# Tuning a minibinder against a Sesamum RPP13-like protein

The target was disease resistance RPP13-like protein 3 from Sesamum, possibly a single domain of it: MGGIGKSTLPREVYNHVDVAARFECRAWAAVSREFNPKEIIKSLMLQLLDREEKREMLEIMEKSDLQNVKNMLHQQLQGKRYFIVLDDVWQEEAWESLTGAFPDEEAYIEM

The starting design was an 83-residue minibinder: MRIDLDITEIRQGNEVSVLVIVREEGEEGFTEERMVIIFRVPGPNPLETAERLRRIIVNYIRRRARRKGLRVRLNERVIRRRQ

The site centred on the target's strand from Y82 to D87, which paired with the binder's third strand through backbone hydrogen bonds. On one side, the binder's helix lay against target L9, V13 and H16, near R22 and F23. On the other lay target W95, F102 and an acidic loop containing D104, E105 and E106.

Every structure here, and every rise, fall or tie in binding, was computed rather than measured. Each round altered the working design, meaning the best one so far, and was compared with it.

## The paired strand and its surroundings

Once F39I was in the sequence, in round 1, predicted affinity was lower. Binder F39, on the third strand, had rested against target F23 and F83. Isoleucine touched both too, but binder I56 lost contact with target V13. A flat aromatic ring probably filled the space beside those phenylalanines better than a shorter, branched side chain. F39 stayed.

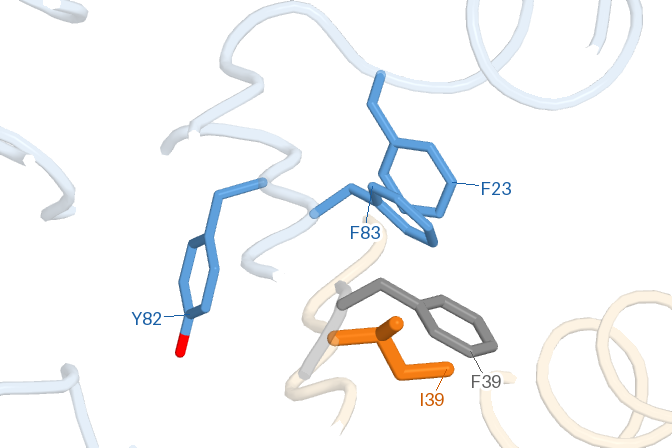
F39I beside target F23, Y82 and F83, with the old side chain gray, the new one orange and target residues blue. These views use one predicted model apiece and draw its polar contacts as dashes; the description keeps to bonds found in a majority of the models.

In round 2, the R40A variant was predicted to engage the target more strongly than the starting design. Alanine kept arginine's backbone hydrogen bond and contact with target Y82, so this pairing did not need a long side chain.

The differences appeared nearby. Binder E15 gave up its hydrogen bond to target Y82 and settled against target D104, while binder Q12 and N14 gained hydrogen bonds to target D104 and the E105 backbone, respectively. Removing the bulky arginine may have let this part of the binder approach the acidic loop. R40A joined the working design.

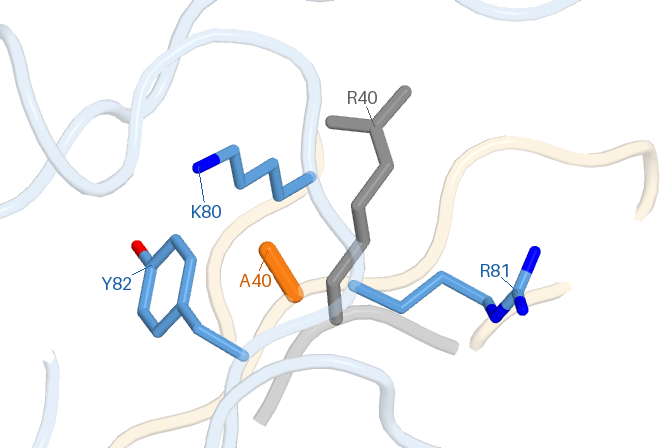
R40A with target K80, R81 and Y82.

Round 3 combined N14F, E15D and T31E, and predicted affinity went sharply down. The variant had no reliable placement on the target, so its contacts could not be read. Binder N14 had hydrogen-bonded to the backbone of target D104 and E105, E15 had touched D104, and T31 had made no steady contact. Putting a large hydrophobic ring into that polar junction was a plausible cause, though no change was tested alone. All three were dropped.

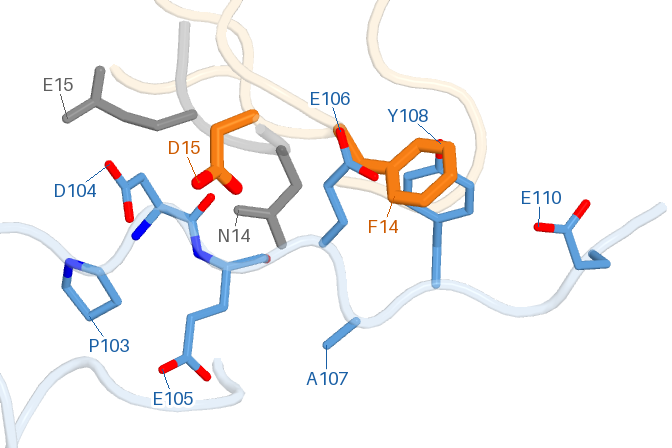
N14F and E15D, laid onto the earlier design's pose, near target P103 to Y108.

With R34W, in round 4, the binder's predicted grip was far worse, and again no dependable bound arrangement emerged. Binder R34 had formed a backbone hydrogen bond with target D88 and lain against V89 and W90. Arginine can bend along such a surface while leaving its charged tip in water, whereas tryptophan's rigid rings may not have fitted. R34 was retained.

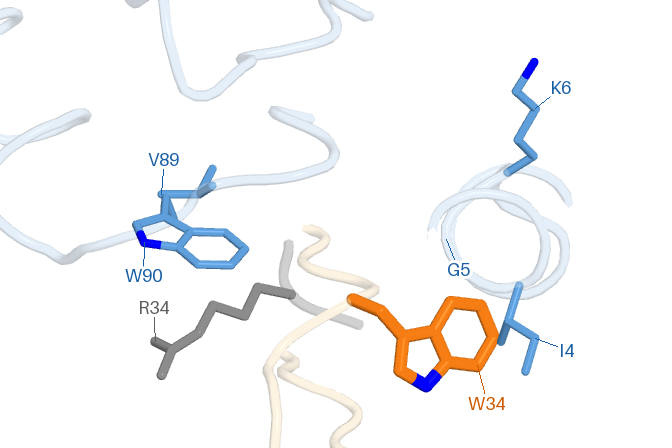
R34W, laid onto the earlier design's pose, with target I4, G5, K6, V89 and W90.

## The helix and the flanking contacts

Round 5 introduced Q12K, V36W and Y60L, and the computed effect on binding was a decrease. On the binder's first strand, K12 replaced a hydrogen bond to target D104 with a salt bridge. On the third, W36 kept valine's backbone bond to target L86 and its contacts with V89 and W95. On the helix, Y60 had hydrogen-bonded to target T8 and touched L9 and E12, but leucine met V13 and H16 instead.

The whole binder shifted, and its N14 lost the bond to target E105. Extra bulk at 36 or the missing tyrosine could have moved it. The new salt bridge did not rescue the combination, which was discarded.

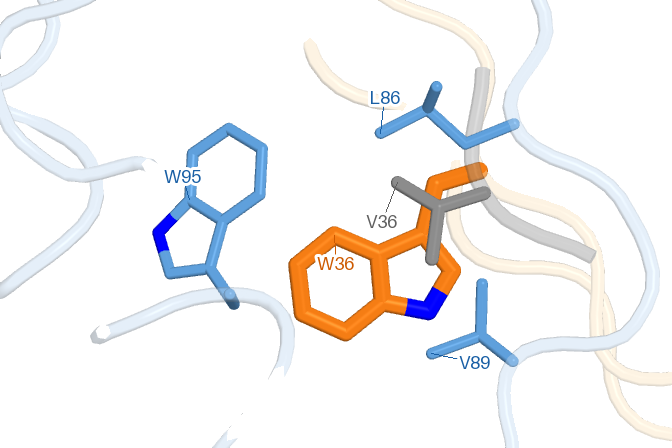
V36W with target L86, V89 and W95.

Together, V20Y, R52I and I56Y in round 6 were expected to lower affinity greatly, and the bound position became uncertain. Binder V20, on the second strand, had only grazed target L9. On the helix, R52 had made a salt bridge with target D18 while lying near the like-charged R22, and I56 had touched H16. Two added tyrosines may have crowded this face, but the blame could not be divided. The working design stood.

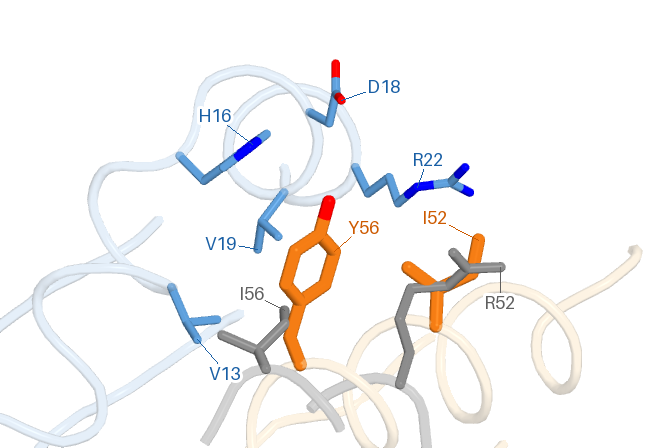
I56Y and R52I with target V13, H16, D18, V19 and R22.

Once E15K, M35F and R52M were in the sequence, in round 7, predicted affinity was higher. At binder position 15, on the second strand, glutamate had put a negative charge against target D104. Lysine still touched D104, and also reached F102 and hydrogen-bonded to the backbone of T99 and F102. Its amine suited both backbone carbonyls and acidic surroundings.

Binder F35 met target L9 and P10 as methionine had, now with a broad ring. Binder M52 gave up the salt bridge to target D18, but shed the likely repulsion from R22 and lay along D18, V19 and R22. Elsewhere, binder R34 gained a backbone bond to target V89, N14 reached target E106, and I61 reached target L9. All three changes were carried forward, with the credit belonging to the set.

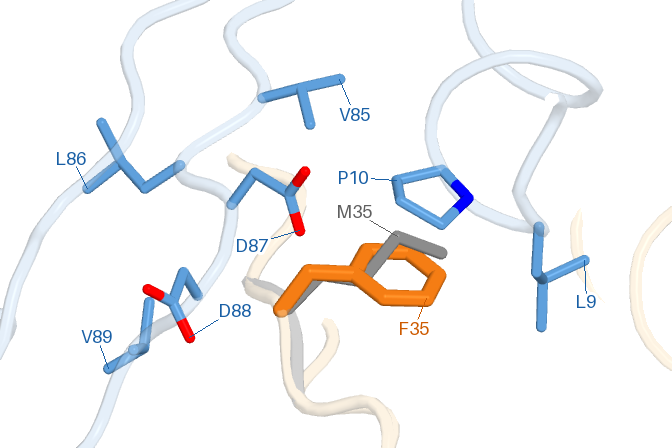
M35F with target L9, P10 and V85 to V89.

## The acidic loop and the outer positions

In round 8, the Q12S variant was predicted to engage the target about as strongly as the working design. Serine kept glutamine's hydrogen bond to target D104, though not its wider contact. Binder N14 lost its backbone bond to D104, and binder R81 its salt bridge to target E96, at no evident cost. A short polar side chain seemed sufficient, but without a gain Q12 stayed.

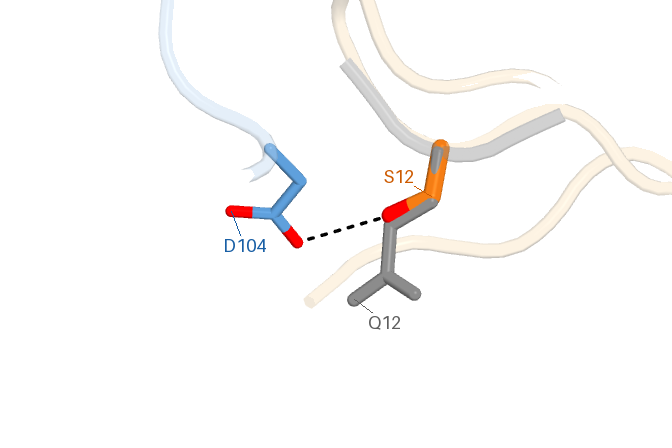
Q12S with target D104.

Round 9 made K15E, F35M and A40H, and predicted affinity fell steeply. Back as glutamate, binder position 15 lost its bonds to the backbone of target T99 and F102. Binder M35 still touched target L9 and P10, but I61 no longer reached L9. Binder H40 kept the pairing with target Y82 and added a hydrogen bond to the K80 backbone.

The result fitted a preference for K15, F35 and a small residue at 40, without separating them. The set was rejected.

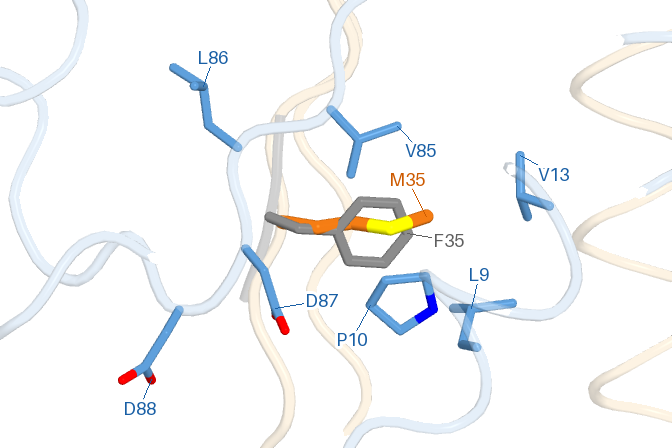
F35M with target L9, P10, V13 and V85 to D88.

With D6E, in round 10, the binder's modelled grip was about the same. Neither acid made steady contact with the target from this first-strand position, and the charge was conserved, so little was at stake. D6 remained.

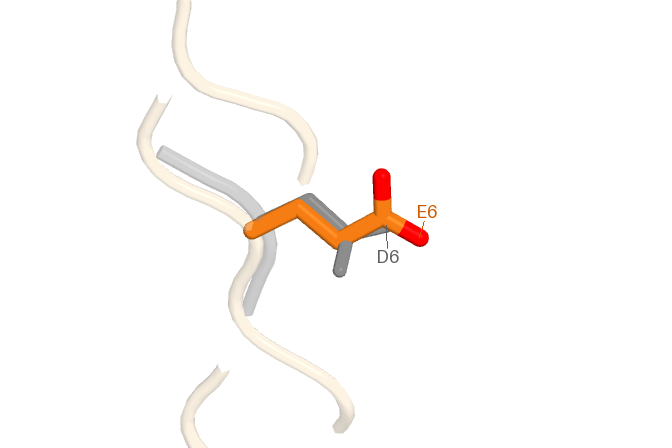
D6E, with no target residue close enough to be drawn.

For G13D, F35L and A40M in round 11, the computed effect on binding was a decrease. Binder G13, in a loop, had just brushed target D104, and aspartate placed a negative charge near both D104 and E105. Binder L35 kept the contacts with target L9 and P10, while M40 stayed paired with target Y82 and extended to D104 and E105.

Binder N14 lost target E106, and I61 lost target L9, as it had when methionine replaced F35. Charge repulsion, the missing ring and renewed bulk at 40 were all possible causes. None of these changes was kept.

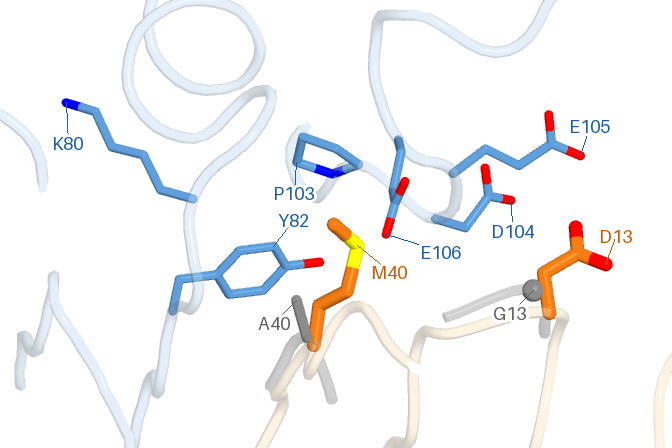
A40M and G13D with target K80, Y82 and P103 to E106.

N45E, in round 12, was expected to leave affinity intact. This binder loop position had no steady target contact before or after, which probably explained why an added negative charge was harmless here. N45 stayed.

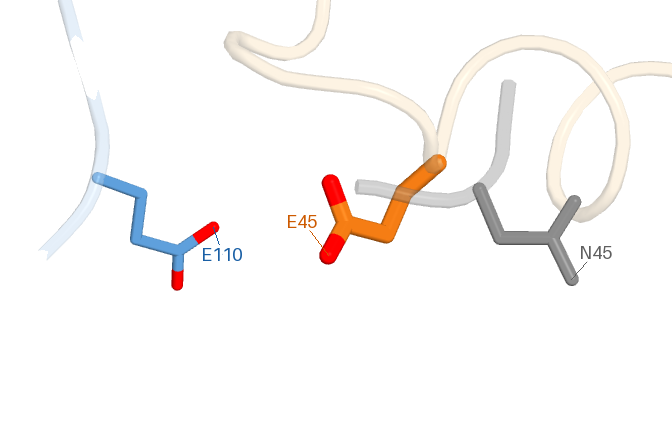
N45E with target E110.

## Around W95 and F102, and along the rim

Once R11F, I38F and P42E were in the sequence, in round 13, predicted affinity was essentially unchanged. Binder position 11 made no steady contact in either form. On the third strand, F38 kept isoleucine's backbone bond to target I84 and contacts with L86 and F102, and also reached W95 and T99. In the next loop, E42 lost proline's contact with target R81, and binder N14 loosened its hold on the acidic loop. Gains and losses may have cancelled, or all been small. The set was not adopted.

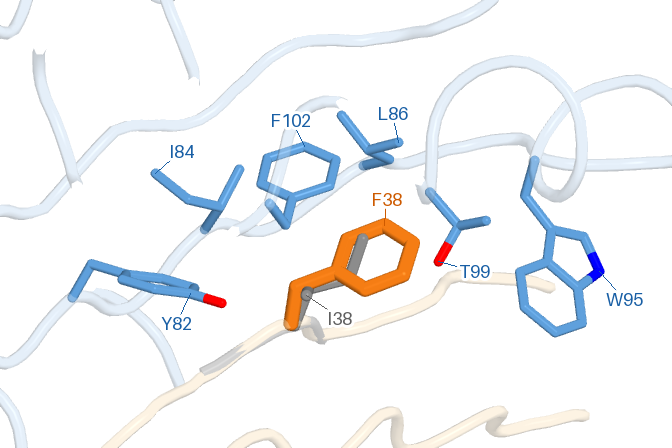
I38F with target Y82, I84, L86, W95, T99 and F102.

In round 14, the variant with S17I, I38F and N45E was predicted to engage the target about as strongly as the working design. Binder I17, on the second strand, touched target W95 as serine had, and E45 made no steady contact. Binder F38 again reached target W95 and T99. With two different sets of partners, its broader hydrophobic contact had brought no net gain, suggesting that isoleucine was already adequate. The working design was unchanged.

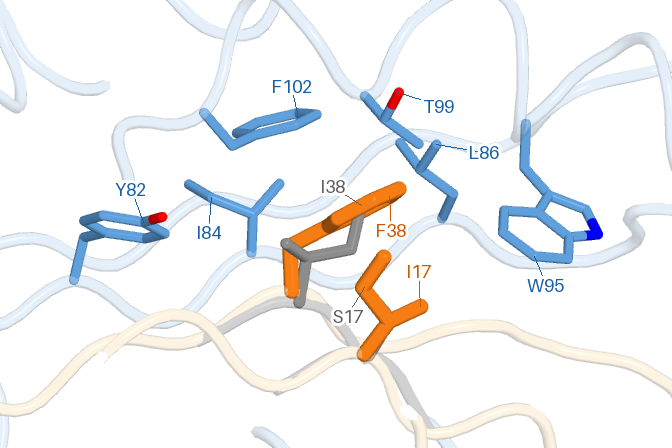
I38F and S17I with target Y82, I84, L86, W95, T99 and F102.

Round 15 tested K15P alone, and predicted affinity went down. Proline still touched target F102 and D104, but lacked the amine to hydrogen-bond with the backbone of T99 and F102. Binder Q12 and N14 also lost their hydrogen bonds to D104, although binder I57 gained contact with target V13. Lysine's bonds probably mattered, and proline's rigid backbone may also have disturbed the adjoining loop. K15 was retained.

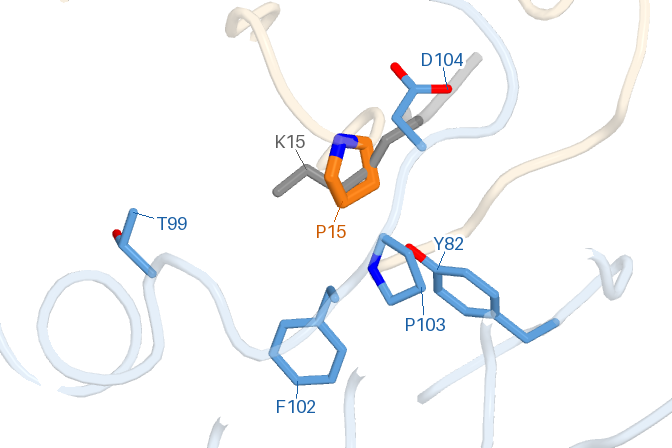
K15P with target Y82, T99, F102, P103 and D104.

With S17I alone, in round 16, the binder's predicted grip was about the same. Both side chains touched target W95, and the more hydrophobic one found no new partner, in agreement with round 14. S17 stayed.

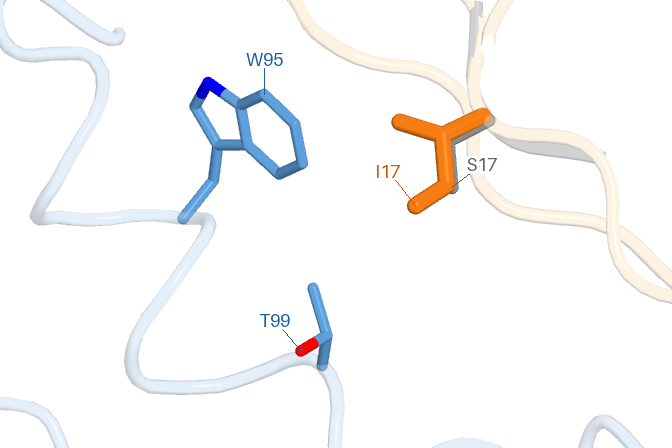
S17I with target W95 and T99.

For P42F in round 17, there was no appreciable change in computed binding. Proline had touched target R81, and phenylalanine spread over G79 and K80 as well. Binder Y60 gained a hydrogen bond to the target's S7 backbone, and binder Q83 touched target D104. The added contacts did not explain the flat outcome, and P42 was kept.

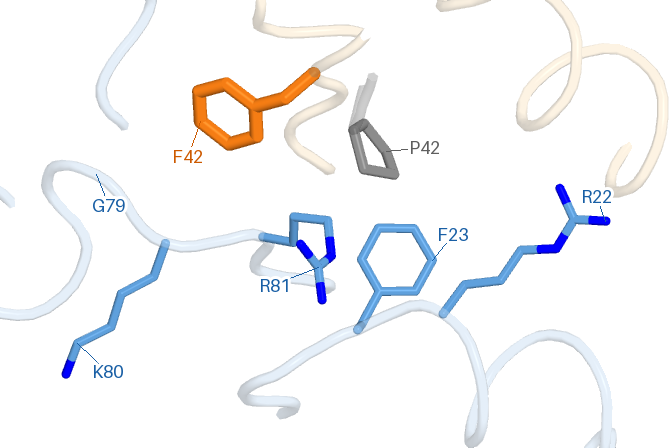
P42F with target R22, F23, G79, K80 and R81.

G13R, E48D and I57L in round 18 were expected to leave affinity much as it was. Binder R13 only skimmed target D104, E105 and E106, forming no salt bridge despite its complementary charge. On the helix, position 48 stayed at the fringe of target R22, and L57 added target V13 to isoleucine's contact with L9. Binder N14 lost its backbone bond to target D104 and its contact with E106. These changes were not carried forward.

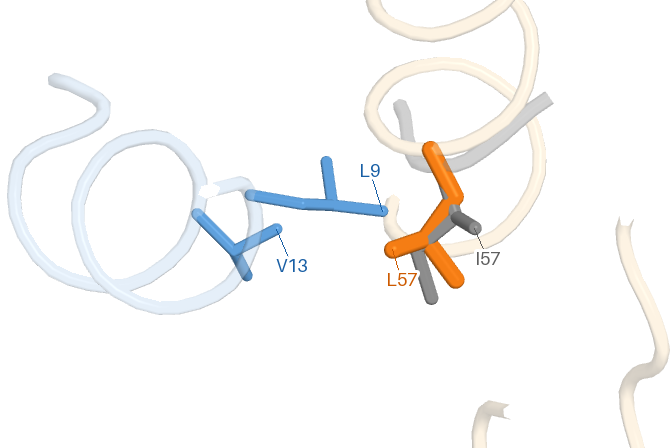
I57L with target L9 and V13.

## What the target wants from a binder

The best design overall came from round 7 and carried E15K, M35F, R40A and R52M. Its modelled interface was confident, and it was predicted to bind far better than the starting design.

Its sequence was: MRIDLDITEIRQGNKVSVLVIVREEGEEGFTEERFVIIFAVPGPNPLETAEMLRRIIVNYIRRRARRKGLRVRLNERVIRRRQ

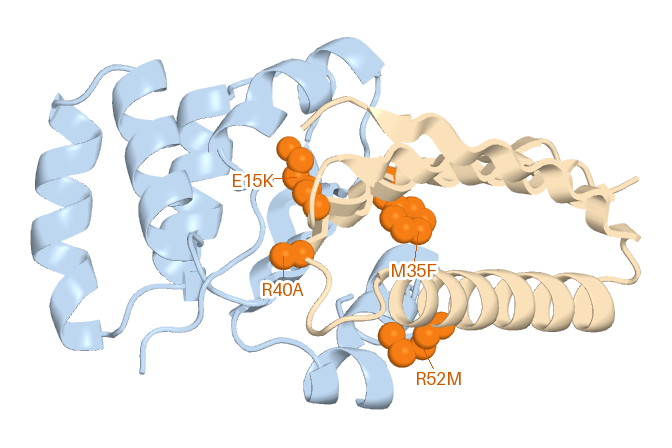
The final complex, with the target pale blue, the binder pale orange and side chains that differ from the start as orange spheres.

The predictions favored a strand pairing in which binder R34, V36, I38 and A40 bonded to the target's backbone from V89 to Y82. Single changes supported flexible arginine over tryptophan at binder position 34, an aromatic ring at 39 against target F23 and F83, and small alanine over arginine at 40. Position 38 accepted either isoleucine or phenylalanine.

At the acidic loop, they favored lysine at binder position 15, reaching the backbone of target T99 and F102, supported by polar residues at 12 and 14. On the other flank, the best design covered target L9 with F35, I57, Y60 and I61, and set neutral M52 beside target R22. The evidence for F35, M52, N14 and Y60 came only from combined changes.

The predictions argued against tryptophan at binder position 34, isoleucine at 39 and proline at 15. Less certainly, they discouraged acids at 13 and 15, and large rings at 14, 20, 36 and 56. Positions 6, 17, 42 and 45 tolerated the changes tried, but extra contact alone was no assurance of stronger predicted binding.